# A nanobody against a RelE/ParE family toxin

The target is a type II toxin-antitoxin system RelE/ParE family toxin from Phenylobacterium: MKVLISGPAQSDLRAAFEFLREHNPRTAFAQMDDLLATIRGLEDLSARGRLGRIAGTRELVARTGHVIAYLLRADAVVILRIRHGRQDWPA

The starting binder is a nanobody: EVQLVESGGGLVQAGGSLRLFCAASGFTVSSYTMAWLRQAPGKRREWVALIDVFGLQFYADSVKDRFTISRDNAKNTVSLQMNSLKPEDTAIYFCARLNGGQANLWGQGTQVTVSS

The two are predicted to dock like this:
């Protein structure tokens, strides 16, 4: 199953990298790749996330503390948003 | 055999440009996160740039807006375009394949020397 990253989720990933680089510059690249690998893992185990706060979505918590919100289509996993664990989703 | 080979290093004057290439064999570069790292004499190896399987690019602050990482899937290569080079960019540059945040395959490196 293909993983597609939405425009908003791409922006969220860049913001996550900026946060990681600012707080942990020596480990930011490794942490970012770990987050990306978690997203990539949804190709094989797309239903592993919990039911999300928004109907029709699922959520998966990465080891970096980020929450990945996504939905399942017949042929793809669509990554909708990525937030740091204590941030609420934008309205 | 799984292998990474860097090339394109050399001597260049400050302000100049250089393009590094990383040829992969035994695996497909588009299936992994690929990165460039560098090591200056007497210093720890440091991250330079990363390109993920989705094509997103991430850079160290010291090289942002001067360096560009890219991938050529047809040639199975990763490249690093380096512009506005500074003497502090002098280092051995390594291409790496990542798995889960860990570099698990390295090339031998290519020397870049920036003279003032």
């Amino acid at each position: 199953m293909k993983v597609l990253i939405s425009g908003p989720a791409q922006s969220d990933l860049r913001a996550a990298f900026e946060f990681l680089r600012e707080h942990n510059p020596r480990t930011a690249f490794a942490q970012m790749d770990d987050l990306l690998a978690t997203i990539r893992g949804l190709e094989d185990l797309s239903a592993r996330g919990r039911l999300g706060r928004i109907a029709g979505t699922r959520e998966l918590v990465a080891r970096t503390g980020h929450v990945i919100a996504y939905l399942l289509r017949a042929d793809a996993v669509v990554i909708l948003r990525i937030r740091h664990g204590r941030q609420d989703w934008p309205a | 055999e799984v292998q990474l080979v860097e090339s394109g290093g050399g001597l260049v004057q400050a302000g100049g440009s250089l393009r590094l290439f990383c040829a992969a064999s035994g695996f497909t570069v588009s299936s992994y996160t690929m990165a460039w790292l560098r090591q200056a004499p007497g210093k720890r190896r440091e991250w330079v740039a990363l390109i993920d399987v989705f094509g997103l690019q991430f850079y160290a602050d010291s090289v942002k807006d001067r360096f560009t990482i890219s991938r050529d899937n047809a040639k199975n290569t990763v490249s690093l375009q380096m512009n506005s080079l500074k003497p502090e960019d002098t280092a051995i540059y390594f291409c790496a394949r990542l798995n889960g945040g860990q570099a698990n395959l390295w090339g031998q490196g290519t020397q870049v020397t920036v003279s003032s």

Numbering runs sequentially along each chain and follows no antibody scheme. All structures and binding outcomes here are computed predictions, with nothing measured.

The nanobody sits against a largely helical face. In CDR2, its F54 reaches target V3, I5, I39 and R40, and its F58 lies against R14, F17 and M32. Binder W47 and L50 cover target F29, and binder D61 forms a salt bridge with R21. Binder T33 and the CDR3 backbone hydrogen-bond to target D33. Each design swaps binder residues in the parent sequence, the best one so far.

## 1. L56M/G100S

With L56M/G100S, the binder is predicted to outperform the starting sequence. In CDR2, L56 meets only target Q10, whereas the longer, flexible methionine also reaches L13 and R14. In CDR3, S100 keeps glycine's backbone hydrogen bond to target D33. Broader packing plausibly helps, though the swaps are not separated. Both enter the parent sequence.

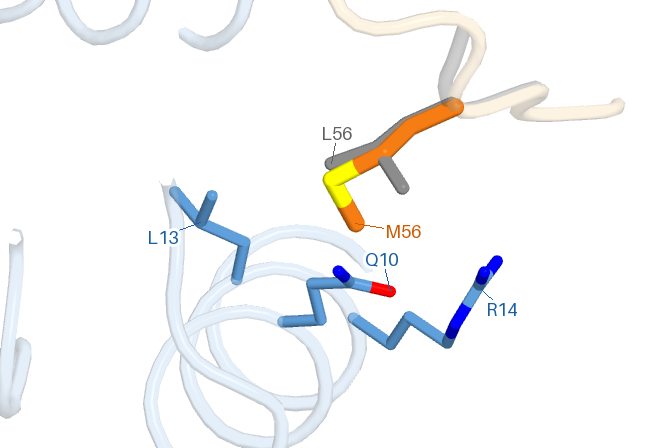
L56M, with the old side chain gray, the new one orange, and target Q10, L13 and R14 blue. Here and below, any dashes link polar atoms that lie close in one sampled model; some don't hold up in repeat predictions, and the text doesn't count them.

## 2. F58V

Basically, F58V pushes predicted binding sharply downward. The parent's ring lies against target R14, F17 and M32, and with valine the model finds no reliable placement for the binder. A short, branched side chain probably cannot span that patch, so F58 stays.

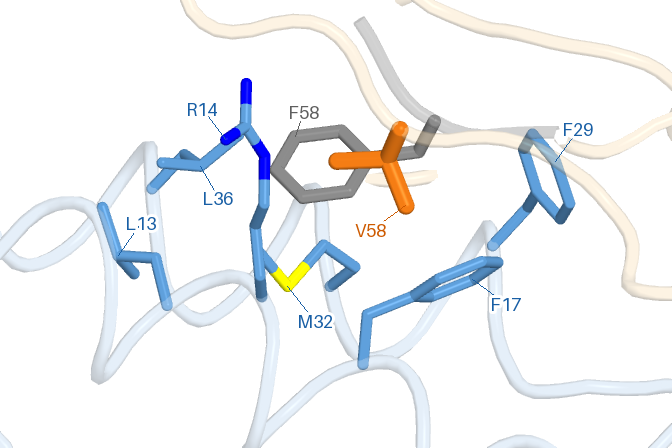
F58V among target R14, F17 and M32.

## 3. Q57T

For Q57T, computed binding is essentially steady. Glutamine in this CDR2 position only grazes target R14, while the threonine variant hydrogen-bonds to it through the backbone. Such a bond needs no particular side chain, which may explain the indifference. The parent sequence keeps Q57.

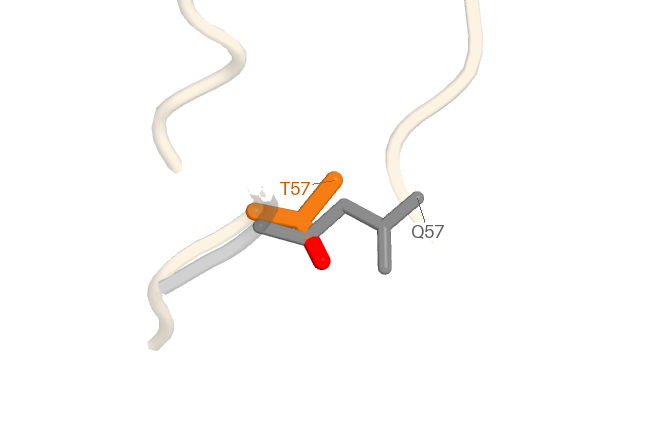
Q57T, with no target residue close enough to draw.

## 4. L50D/L98D

L50D/L98D likely disfavors complex formation, and strongly. In the parent, L50 covers target F29 and CDR3's L98 rests against target D33; the variant has no dependable pose. Carboxylates beside an aromatic ring and another acid are both plausible liabilities. The leucines stay.

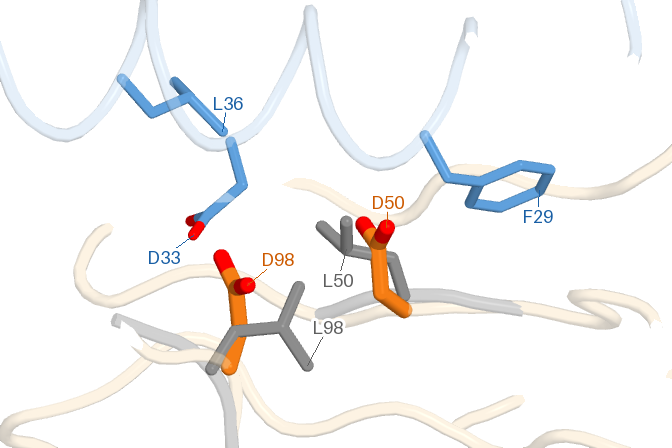
L50D/L98D laid onto the parent's pose, near target F29, D33 and L36.

## 5. F54D/F58N

With F54D/F58N, the binder falls far below the parent sequence in predicted binding, and no convincing complex emerges. The parent's F54 contacts target V3, I5, L36, I39 and R40, a mostly hydrophobic patch ill suited to aspartate. Losing F58's ring may suffice by itself, given design 2, so neither swap can be singled out. Both are dropped.

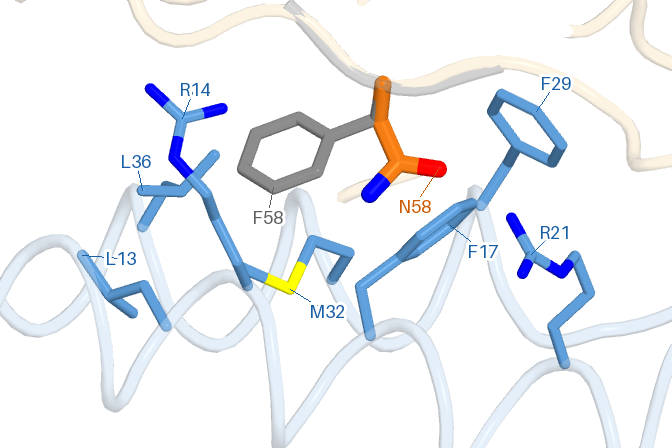
F58N laid onto the parent's pose, near target R14, F17 and M32.

## 6. F58Y/G101E

F58Y/G101E pushes modelled binding downward. Tyrosine keeps the contacts with target R14, F17 and M32, but E101 loses glycine's backbone bond to target D33 and finds no stable partner. The pose shifts: binder W47 and L50 pick up target F17, while binder T33 lets go of D33. Repulsion between the acids could be responsible, though the new hydroxyl may also matter. Neither swap is kept.

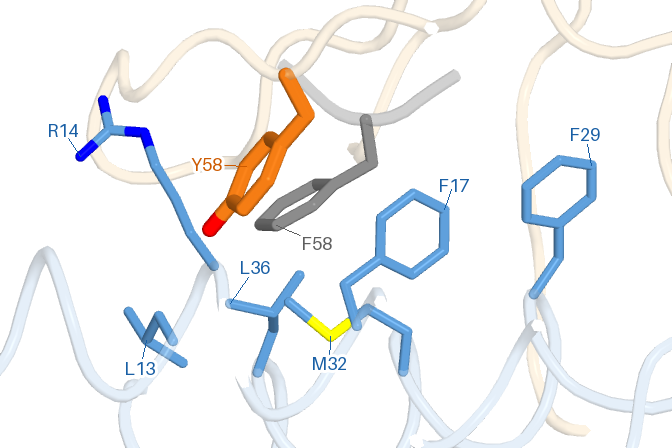
F58Y beside target R14, F17 and M32.

## 7. T33K/L50M

For T33K/L50M, predicted binding is lower. In CDR1, lysine trades threonine's hydrogen bond to target D33 for a salt bridge and reaches L36. M50 adds target M32 to its F29 contact, while binder F58 gains L36 and loses R14. These contacts look favorable overall and do not explain the decline, although crowding by longer side chains is possible. The parent sequence stands.

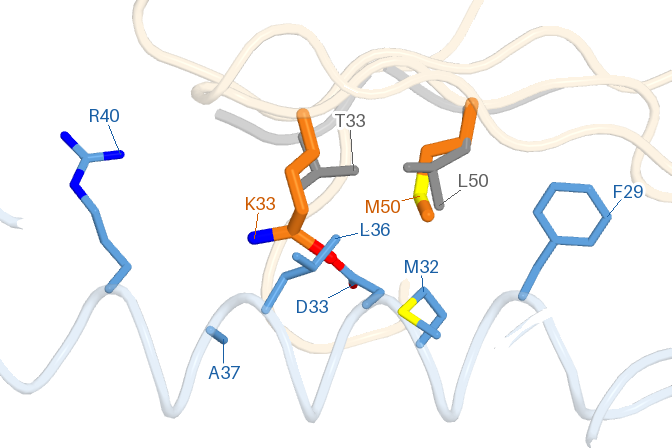
T33K/L50M near target F29, M32, D33 and L36.

## 8. N99G/S100G

N99G/S100G likely disfavors complex formation. Position 99 only brushes target D33 before and after, while position 100 loses its backbone bond to it. Glycine makes that bond in the starting design, so the trouble may be a CDR3 loosened by consecutive glycines. Both swaps are discarded.

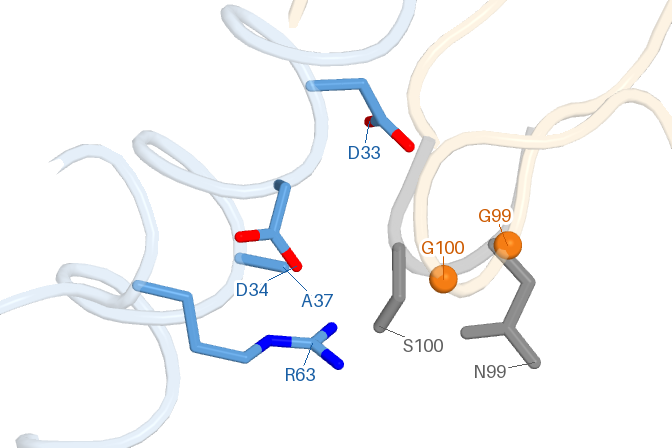
N99G/S100G near target D33, D34, A37 and R63.

## 9. D52H/G101S

With D52H/G101S, the binder is expected to underperform the parent sequence by a wide margin. The parent's D52 lies against target L36 and its G101 backbone bonds to target D33, but the variant cannot be placed reliably. Histidine may be too bulky, or CDR3 may need glycine's conformational freedom. Neither swap is retained.

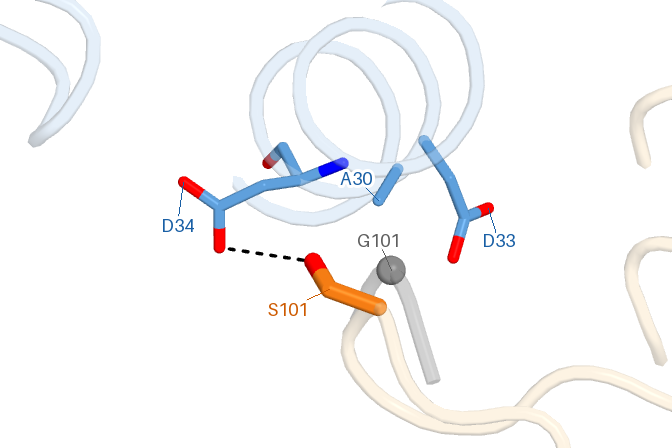
G101S near target A30, D33 and D34.

## 10. L50Y/F54I

L50Y/F54I sends predicted binding steeply downward, leaving no trustworthy pose. Tyrosine might overfill the space where L50 meets target F29, and isoleucine lacks the ring that spreads from target V3 and I5 to R40. Hydrophobic character alone seems insufficient at one or both sites, and the parent sequence is unchanged.

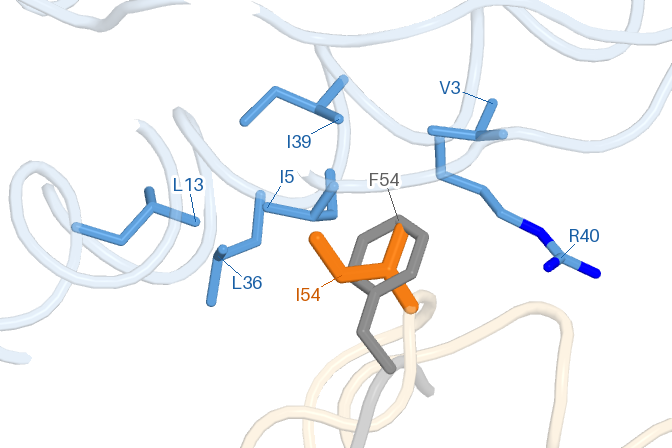
F54I among target V3, I5, L36, I39 and R40.

## 11. M56R/F58I

For M56R/F58I, computed binding is much lower, and the binder's position is unresolved. Arginine would put positive charge where M56 meets target Q10, L13 and the already positive R14. Isoleucine removes the ring at 58, which alone could account for the result. Both are set aside.

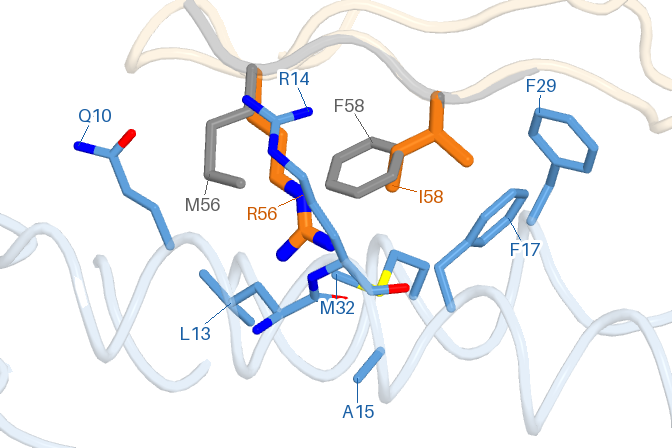
M56R/F58I laid onto the parent's pose, near target Q10, L13, R14 and F17.

## 12. L50N/D52R

L50N/D52R likely weighs heavily against complex formation, and no credible pose remains. The parent's residues face target F29 and L36 respectively. These nonpolar surfaces would offer little to an amide or a large, charged arginine. The parent sequence carries on.

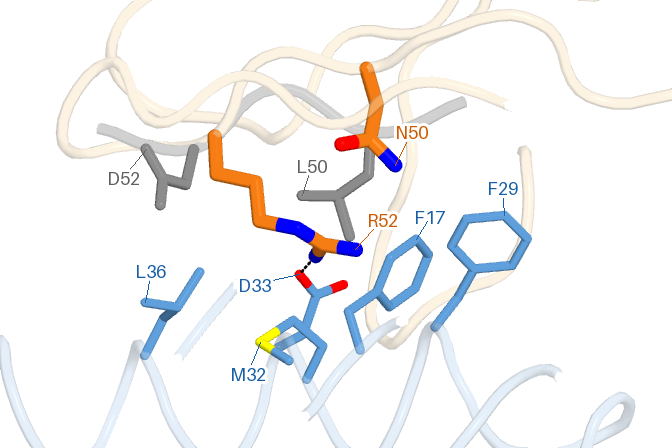
L50N/D52R near target F29, M32, D33 and L36.

## 13. D52A/Q102K

With D52A/Q102K, the binder is predicted to outperform the parent sequence. Alanine keeps the contact with target L36 without holding a charge against it. In CDR3, Q102 has no consistent partner, while lysine just grazes target D33. Both swaps make the binder less negative near that acid, and either could be helping. They join the parent sequence together.

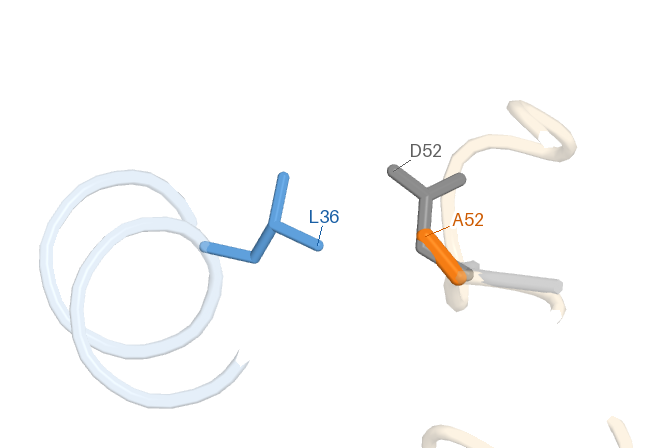
D52A beside target L36.

## 14. F54L/S100G

F54L/S100G moves modelled binding downward. Leucine retains target I5 but loses V3, L36, I39 and R40, suggesting that it underfills the patch. G100 gives up the backbone bond to target D33 and only skims D33 and D34. Either loss could contribute, and neither swap is kept.

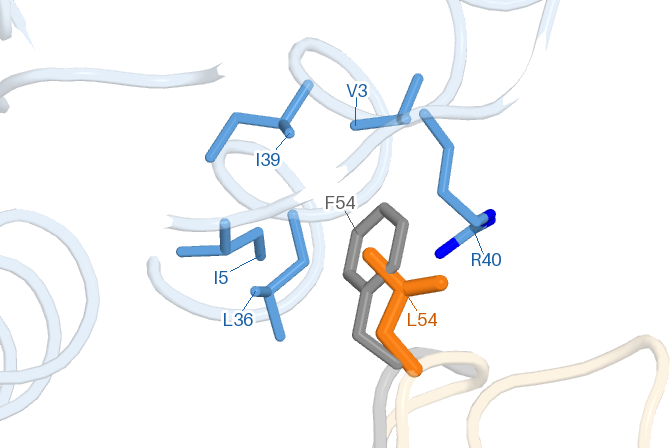
F54L among target V3, I5, L36, I39 and R40.

## 15. L50K/G101Y

For L50K/G101Y, expected binding is far lower, with no well-defined complex. Lysine brings charge to L50's nonpolar contact with target F29. Tyrosine adds a large ring where G101's backbone approaches target D33, possibly crowding it. Both are dropped.

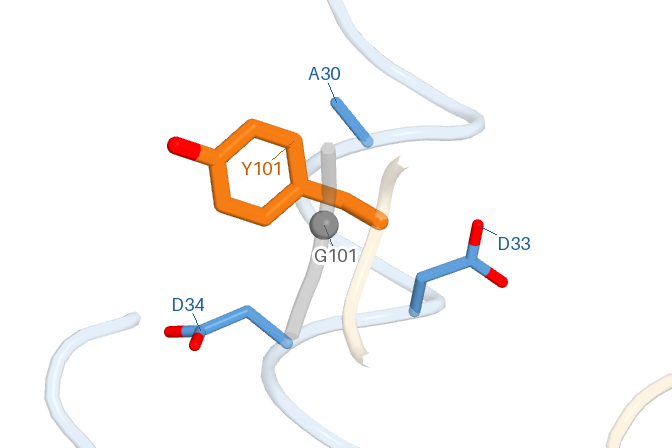
G101Y near target A30, D33 and D34.

## 16. T33G

T33G likely favors complex formation. Glycine gives up threonine's hydrogen bond to target D33 and hardly touches it. Binder M56 also loses target Q10, and S100 loses its bond to D33. In exchange, binder W47 gains target A30, L50 gains D33 and V53 gains L36. Removing the side chain may let the surfaces settle closer, outweighing the lost bonds. The swap is kept.

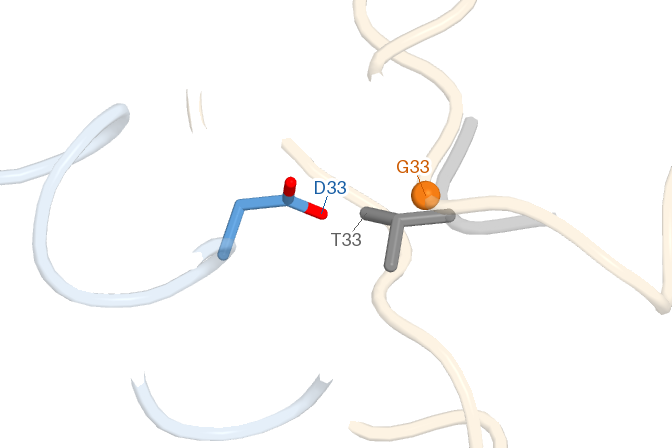
T33G beside target D33.

## What the predictions favor

Design 16 is the best overall, carrying T33G/D52A/L56M/G100S/Q102K. Its interface is modelled with confidence, and its predicted binding is far better than at the start.

Final sequence: EVQLVESGGGLVQAGGSLRLFCAASGFTVSSYGMAWLRQAPGKRREWVALIAVFGMQFYADSVKDRFTISRDNAKNTVSLQMNSLKPEDTAIYFCARLNSGKANLWGQGTQVTVSS

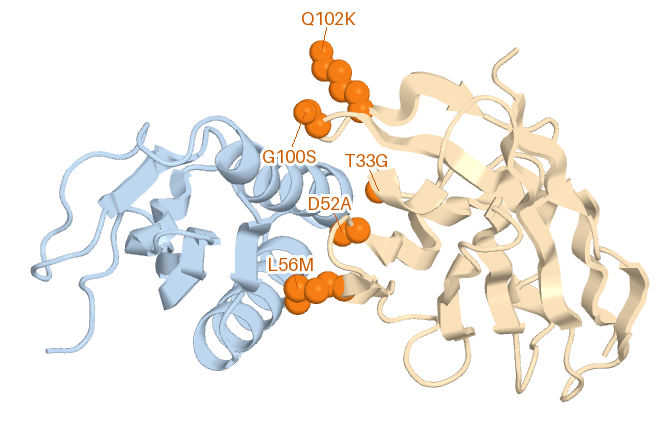
The final complex, with the target pale blue, the binder pale orange and the changed side chains as orange spheres.

The predictions favor a hydrophobic CDR2 spread across the target's helices. Binder F58, ending against target F17, M32 and L36, has the clearest support, since valine alone is so costly. Phenylalanine also appears preferred at 54, where it links target strand residues V3 and I5 with helical I39 and R40. W47 and L50 cover target F29, and methionine at 56 reaches L13 and R14. Every design replacing L50 or F54 fares worse, though always with a second swap present.

Near target D33 and L36, small residues seem to fit best: glycine at binder 33 and 101, and alanine at 52. Polar contacts complete the interface, with binder D61 pairing with target R21 and the backbones of Q57, Y59, S100 and G101 bonding to target R14, R21, R63 and D33 respectively.

The modelling argues against shrinking the aromatic side chains, putting charge on the hydrophobic patches, or bringing bulk or acid close to target D33. An added salt bridge or hydrogen bond does not by itself improve predicted binding here, and close fit appears to matter more.